# Tuning a nanobody against a DUF4936 protein

The target, a DUF4936 family protein from unclassified Roseateles (possibly just one domain of it): MIEIYVYYKVAPARVEALHAVLRAWPQVRLMRRDGELGELQTWMEVHTGPDAERTAAALDGLVGPFVEGSRQVERFLPVATPAP

The starting binder, a 119-residue nanobody: QVQLQESGGGLVQAGGSLRLSCAASGTISDSYVSGWYRQAPGKQREWVAGIDDEDSTYYADFVKGRFTISRDNAKNTVFLQMNSLKPEDTAVYYCNRAKYGSYSSKIPWGKGTQVTVSS

Predicted starting complex, target first:
């Protein structure tokens, strides 16, 4: 099943506003790049499950006002771990 | 290019209701995501509600239950029904929209519509 990873830069002043949007999608796993200090933060939305495509597309339209630059999108299919 | 026009604001007493409209001009698509945002004096713009191309609706915690976002398919217009208004809802309200599945953040804001709720 497809997994969609969406990441972008967020200015510190916009973090609360962005978080308020994402709170309405509790199924979306949120991540932040480790080790970024006092500057733009890199946030990542992880979209999985049958609604991944729809939720990623909906958030793209609603979150855009609060991010710096553009949202980056990466699409992955699970690859089975080979049996030992 | 799409231009958005907000309307329906005004002065209302606390507990009252208003219905905001967001009309789009230019090339219009049935496949879009729309949102309502607001900005009070001295505050940052904040998200209020959203509606996707399948009419699923989403709300910020502070307005859930009092506001309803909807879409008129025939007129490419998005509405925000605002009930049980409080003085803290006083703000300029803006709509925005994006092509569904587009990863662009550069949608021009409209002029907004002023909502003023008196105590």
């Amino acid at each position: 099943m497809i997994e969609i990873y969406v990441y972008y830069k967020v200015a510190p002043a916009r973090v609360e506003a962005l978080h308020a949007v994402l709170r309405a999608w509790p199924q979306v796993r949120l991540m932040r790049r480790d080790g970024e200090l006092g500057e733009l933060q890199t946030w990542m939305e992880v979209h999985t499950g049958p609604d991944a495509e729809r939720t990623a597309a909906a958030l793209d339209g609603l979150v855009g006002p609060f991010v710096e630059g553009s949202r980056q999108v990466e699409r992955f299919l699970p690859v089975a771990t080979p049996a030992p | 290019q799409v231009q958005l026009q907000e309307s329906g604001g005004g002065l209302v007493q606390a507990g009252g209701s208003l219905r905001l409209s967001c009309a789009a001009s230019g090339t219009i698509s049935d496949s879009y995501v729309s949102g309502w945002y607001r900005q009070a004096p001295g505050k940052q713009r904040e998200w209020v509600a959203g509606i996707d191309d399948e009419d699923s609706t989403y709300y910020a915690d502070f307005v859930k239950g009092r506001f309803t976002i909807s879409r008129d398919n025939a007129k490419n217009t998005v509405f925000l029904q605002m009930n049980s208004l409080k003085p803290e809802d006083t703000a300029v309200y803006y709509c925005n929209r994006a092509k569904y599945g587009s990863y662009s953040s550069k949608i021009p804001w409209g002029k907004g519509t002023q909502v003023t709720v008196s105590s």

The site centres on helical target residues A57, A58, D60, G61 and L62, flanked by R54, W25, P65 and F66. Binder framework residue W47 rests against target V21, A24, W25, L62 and F66, while binder Y37 hydrogen-bonds to the target L62 backbone. Numbering runs sequentially along each chain, without an antibody scheme.

Every structure and outcome here is a model's prediction, untested by experiment. Each step makes replacements in the incumbent, the best binder so far.

## Small residues facing the central helix

Does G101D, in CDR3, strengthen predicted binding? The glycine only grazes target A57 and D60.

No, predicted binding gets far weaker, and no reliable pose emerges. Aspartate may crowd the helix or be repelled by target D60.

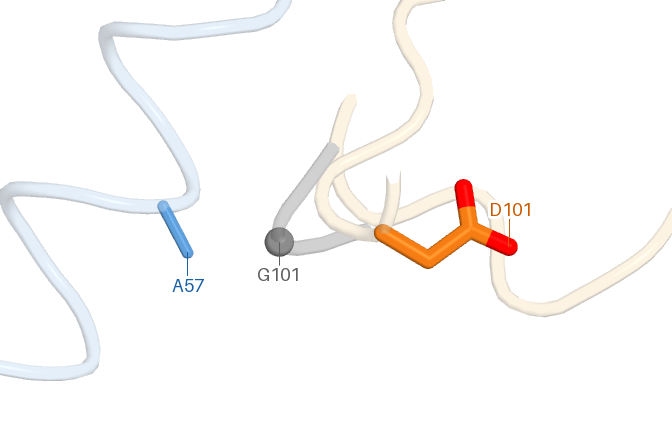
G101D near target A57, overlaid on the earlier pose, with the old side chain gray, the new orange and the target blue. Dashes in these pictures mark polar contacts in a single prediction; only those that persist from model to model count as bonds in the text.

Would G50S, in CDR2, tighten or loosen the modelled grip? This glycine lightly touches target L62.

Loosen it greatly, leaving the binder's placement uncertain. There may be no room for even a small polar side chain beside that leucine.

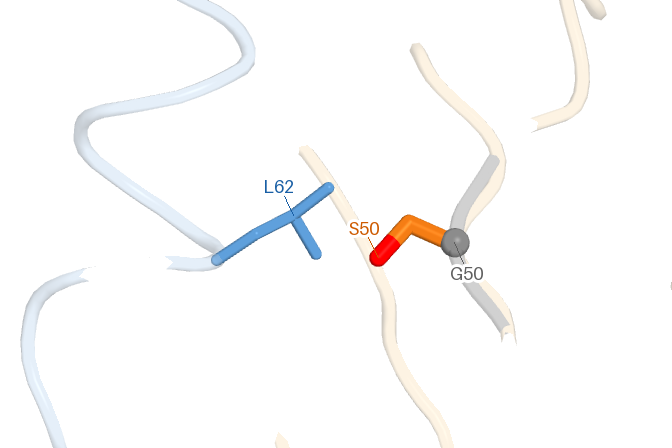
G50S near target L62, overlaid on the earlier pose.

Would ordering A98S give me a better predicted binder? This CDR3 alanine just reaches target G61.

Yes, a better one, and it becomes the incumbent. S98 sits more closely against target G61, whose lack of a side chain probably leaves backbone accessible to a small hydroxyl.

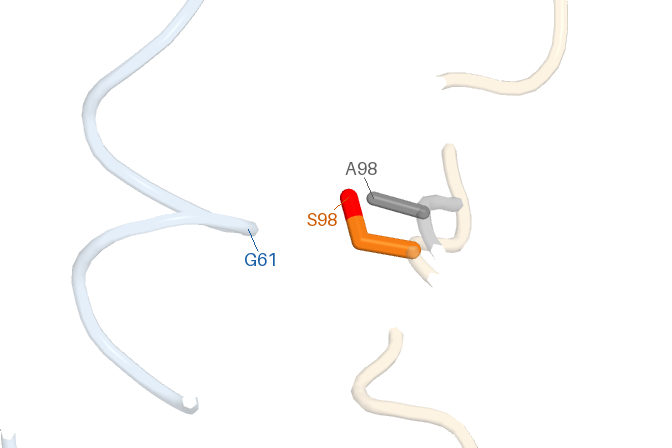
A98S beside target G61.

## The flanks at target W25 and R54

Does Y58K/N96S strengthen predicted binding? Binder Y58, in CDR2, lies against target W25, while N96, in CDR3, has no lasting target contact.

Yes, predicted binding strengthens, and both replacements are kept. K58 lies along target A24 and W25 and hydrogen-bonds to the A24 backbone, plausibly because lysine suits the exposed carbonyls at a helix end. S96 brushes target G61. Binder S98 gains a hydrogen bond to the target G61 backbone, and the binder Y103 backbone gains one to target D60. Neither replacement can be credited alone.

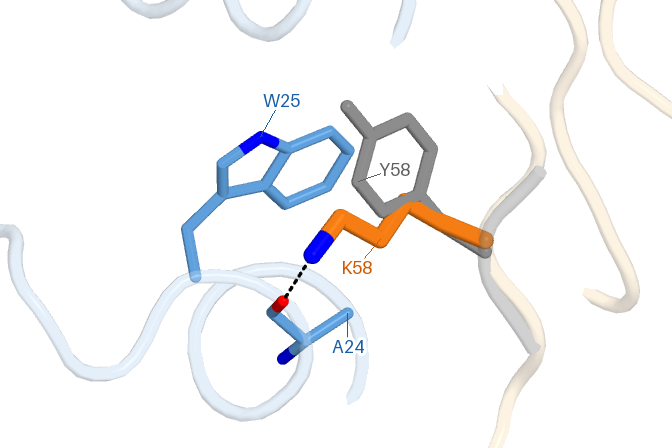
Y58K beside target A24 and W25.

Would Y100P/S102E, in CDR3, tighten or loosen the modelled grip? Binder Y100 now covers target R54, A57 and A58 and hydrogen-bonds to R54's side chain and backbone. Binder S102 skims target D60.

Loosen it greatly. P100 only grazes target A57, E102 remains at the edge of target D60, and binder S98 loses its hold on target G61. Proline may distort the loop, and glutamate may be repelled by the aspartate.

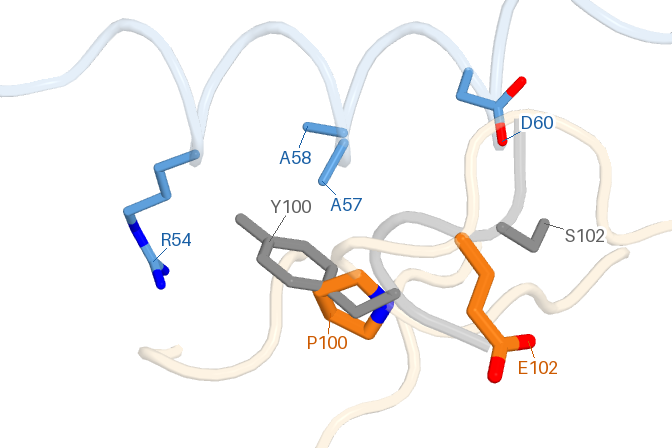
Y100P/S102E near target R54, A57, A58 and D60.

## CDR3 along target D60 to P65

Would ordering S105G give me a better predicted binder? The serine faintly touches target G64, G69 and S70.

No, an equivalent one, so the incumbent stays. Glycine makes no persistent contact, suggesting those touches contribute little.

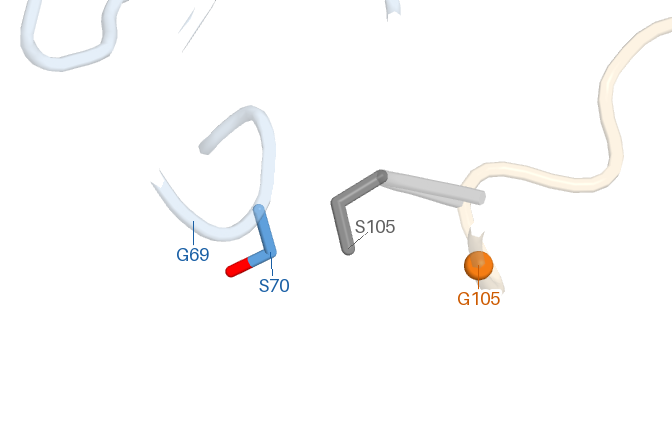
S105G near target G69 and S70.

Does Y100H/Y103L strengthen predicted binding? Binder Y100 holds target R54, A57 and A58. Binder Y103 rests on target A56, D60 and V73, with its backbone bonded to D60.

No, predicted binding stays about the same, and the pair is not kept. H100 leans on target A57, L103 brushes target D60, S70, R71 and V73, and binder D53 loses its salt bridge to target R54. The contacts do not explain why these losses cost so little.

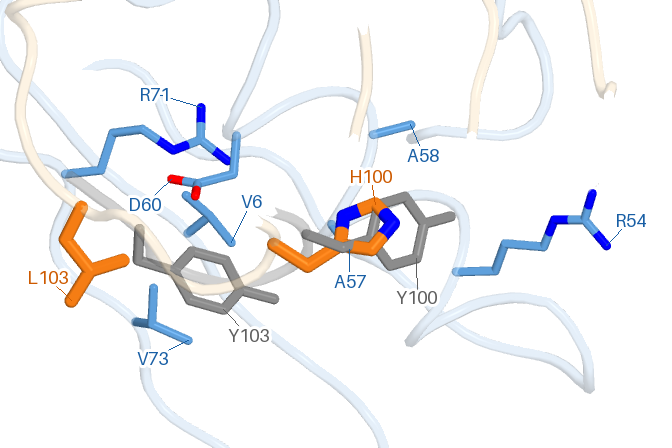
Y100H/Y103L among target R54, A57, D60 and V73.

Would Y103H alone tighten or loosen the modelled grip? It replaces the same ring on target A56, D60 and V73.

Neither, likely, and tyrosine stays. H103 loses the packing but keeps the backbone hydrogen bond to target D60. The tyrosine ring appears dispensable.

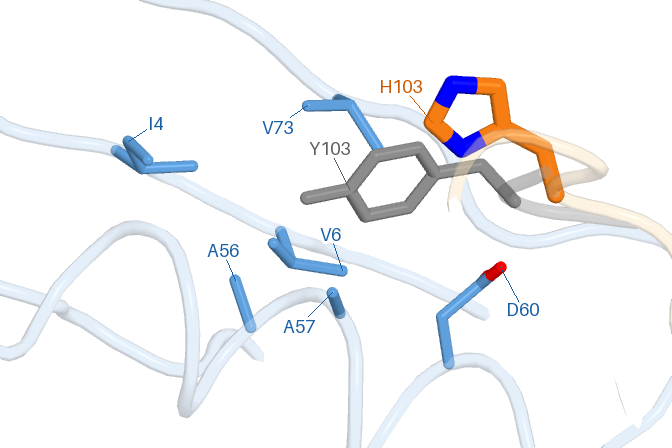
Y103H near target A56, D60 and V73.

Would ordering S34K/Y103W give me a better predicted binder? Binder S34, in CDR1, grazes target L62, and Y103 still lies over target A56, D60 and V73.

No, a far worse one. K34 finds no steady partner, W103 lies instead against target G61, G64 and P65, and binder Y100 loses its packing and side-chain hydrogen bond with target R54. Either larger residue could be rearranging the loops.

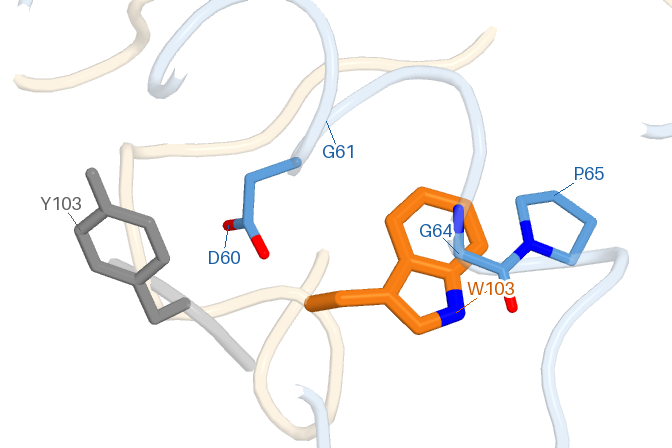
Y103W near target D60, G61, G64 and P65, with the old binder overlaid on the new pose.

Does I107P strengthen predicted binding? The isoleucine nestles against target L62, G64 and P65.

No, predicted binding stays about the same, and isoleucine remains. Proline only skims target G61. Its rigidity might offset the lost packing, though the contacts cannot show that.

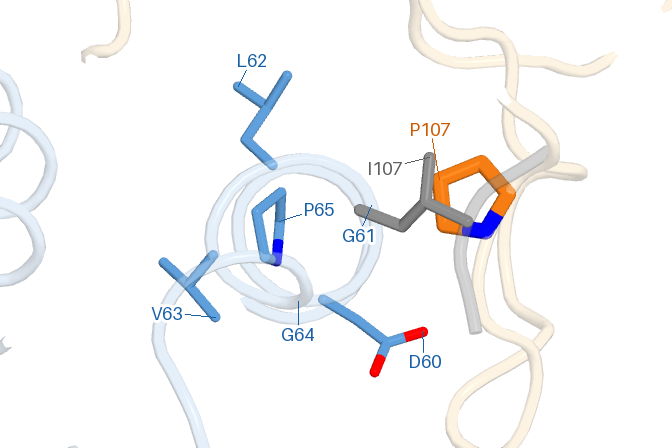
I107P beside target residues D60 to P65.

## CDR1 and the patch at target G61 and L62

Would G35T/S98T tighten or loosen the modelled grip? Binder G35, in CDR1, just touches target L62, while S98 presses on target G61 and bonds to its backbone.

Loosen it greatly, with no dependable pose. Both replacements add branched bulk where space is probably tight, so either could be responsible.

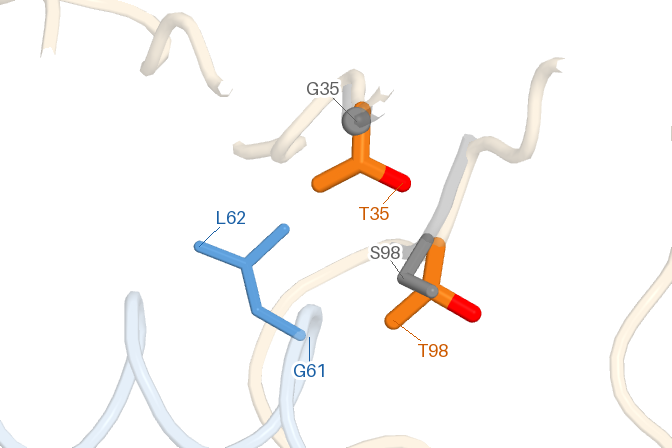
G35T/S98T near target G61 and L62, overlaid on the earlier pose.

Would ordering S34R give me a better predicted binder? The serine has only its light contact with target L62.

No, a far worse one. Binder R34 makes no lasting target contact, and binder Y100 again loses its side-chain hydrogen bond to target R54. A long, positive residue here may disturb the neighbouring loops, so lysine alone could account for the S34K/Y103W result.

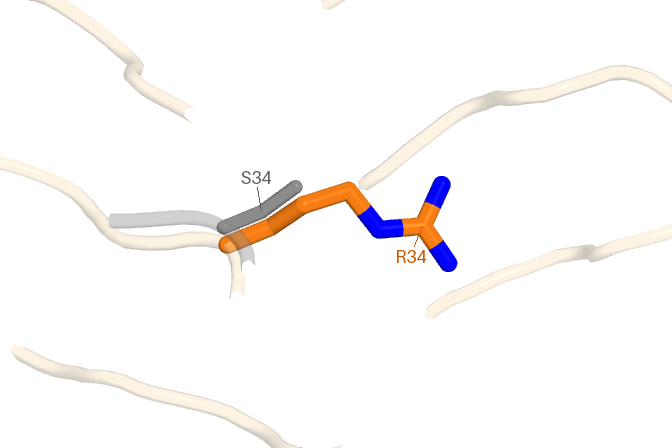
S34R, with no target residue close enough to draw.

Does V33W strengthen predicted binding? The valine sits against target G61 and L62.

No, predicted binding gets far weaker. W33 reaches target W25, A58 and L62, and binder Y37 gains a hydrogen bond to the target G61 backbone. However, binder W47 leaves target F66 and binder S98 leaves target G61. The large ring probably wedges the central interface out of place.

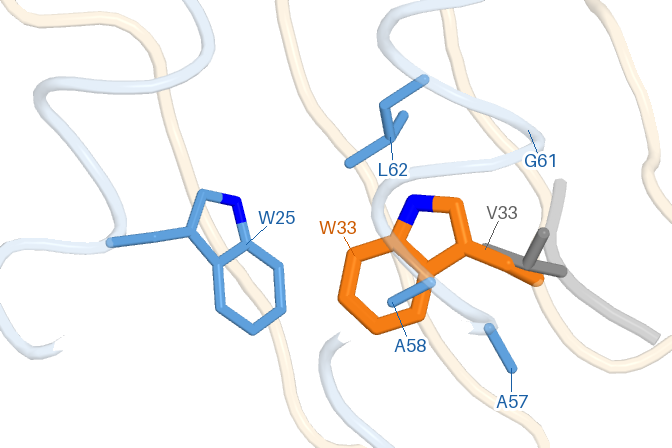
V33W among target W25, A57, A58, G61 and L62.

## The loops around target D60 and R54

Would S104R, in CDR3, tighten or loosen the modelled grip? The serine's backbone hydrogen-bonds to target D60.

Neither, likely, and serine stays. Arginine forms no stable contact, even with that aspartate, and probably points into solvent.

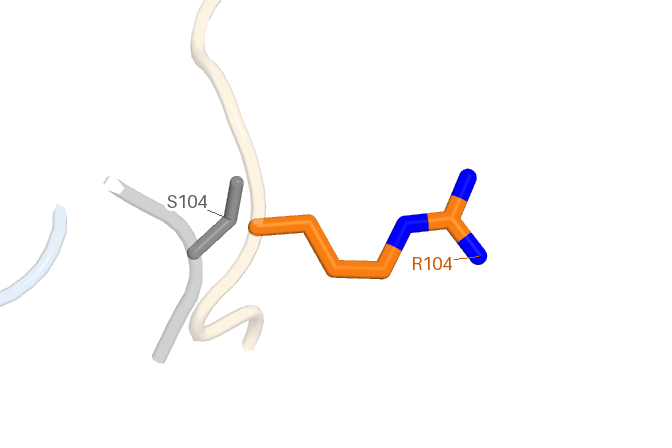
S104R, with no target residue close enough to draw.

Would ordering Y100I/I107N give me a better predicted binder? Binder Y100 engages target R54, A57 and A58, and I107 meets target L62, G64 and P65.

No, a far worse one. The pose shifts, leaving I100 grazing target E53 and N107 grazing target D60. Binder V33 and Y37 slide off target L62 toward A57, and Y37 also loses target P65. Each position tolerated another replacement earlier, so these particular side chains, or their combination, may be the cause.

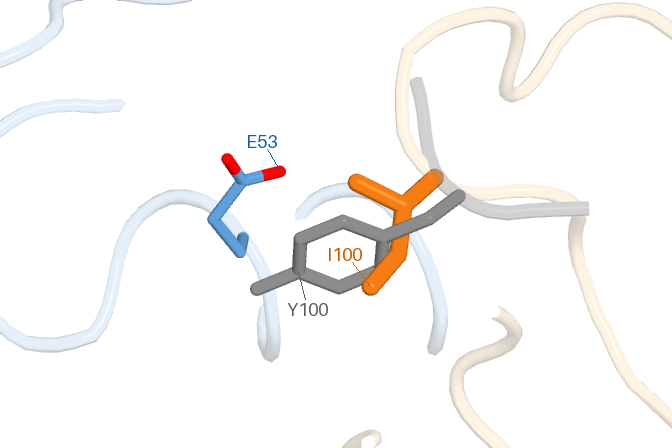
Y100I near target E53, with the old binder overlaid on the new pose.

Does D52F, in CDR2, strengthen predicted binding? In the incumbent, the aspartate forms a salt bridge with target R54.

Yes, predicted binding strengthens, and the replacement is kept. F52 settles against target W25 and A58. Binder E54 loses its contacts with target R54 and binder S98 loses its hydrogen bond, but binder D53 still pairs with the arginine. Covering a nonpolar patch probably outweighs these polar losses.

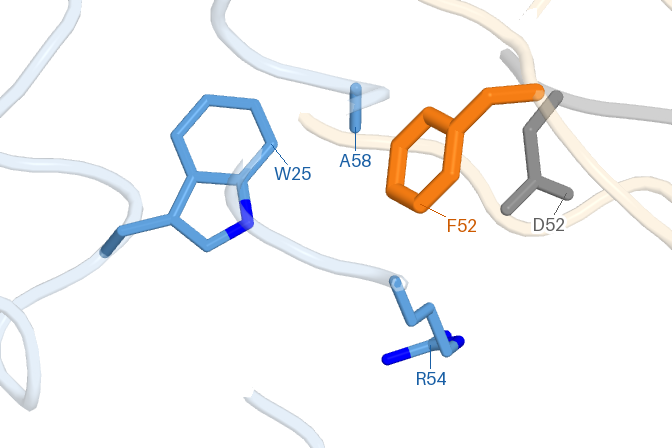
D52F among target W25, R54 and A58.

## The whole interface

The best design carries D52F/Y58K/N96S/A98S. It has a confident modelled interface and is predicted to bind far better than the start.

Its sequence: QVQLQESGGGLVQAGGSLRLSCAASGTISDSYVSGWYRQAPGKQREWVAGIFDEDSTKYADFVKGRFTISRDNAKNTVFLQMNSLKPEDTAVYYCSRSKYGSYSSKIPWGKGTQVTVSS

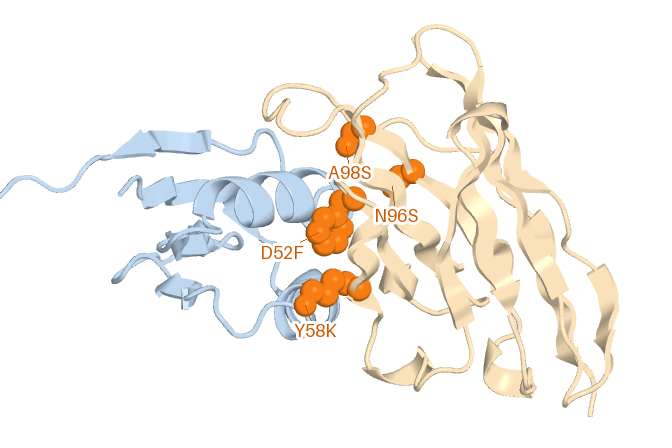
The final complex, with the target pale blue, the binder pale orange and the changed side chains as orange spheres.

The predictions favor a close, largely nonpolar fit around target G61 and L62. Binder Y37, W47 and W109 supply aromatic packing across target L62, P65 and F66, although none was varied. Nearby binder positions appear to need compact residues: valine at 33, serine at 34 and 98, and glycine at 50, 101 and possibly 35.

At the flank, the predictions favor an aromatic ring at binder 52 against target W25 and A58, and lysine at binder 58 beside target A24, tested only together with S96. Binder D53 and D61 provide salt bridges to target R54 and R23. Binder Y100 bonds to the target R54 backbone, though histidine is tolerated in one pairing, and binder positions 103, 104, 105 and 107 each accept some change.

The modelled results argue against added bulk facing the central helix, long positive side chains at binder 34, and probably acidic residues close to target D60.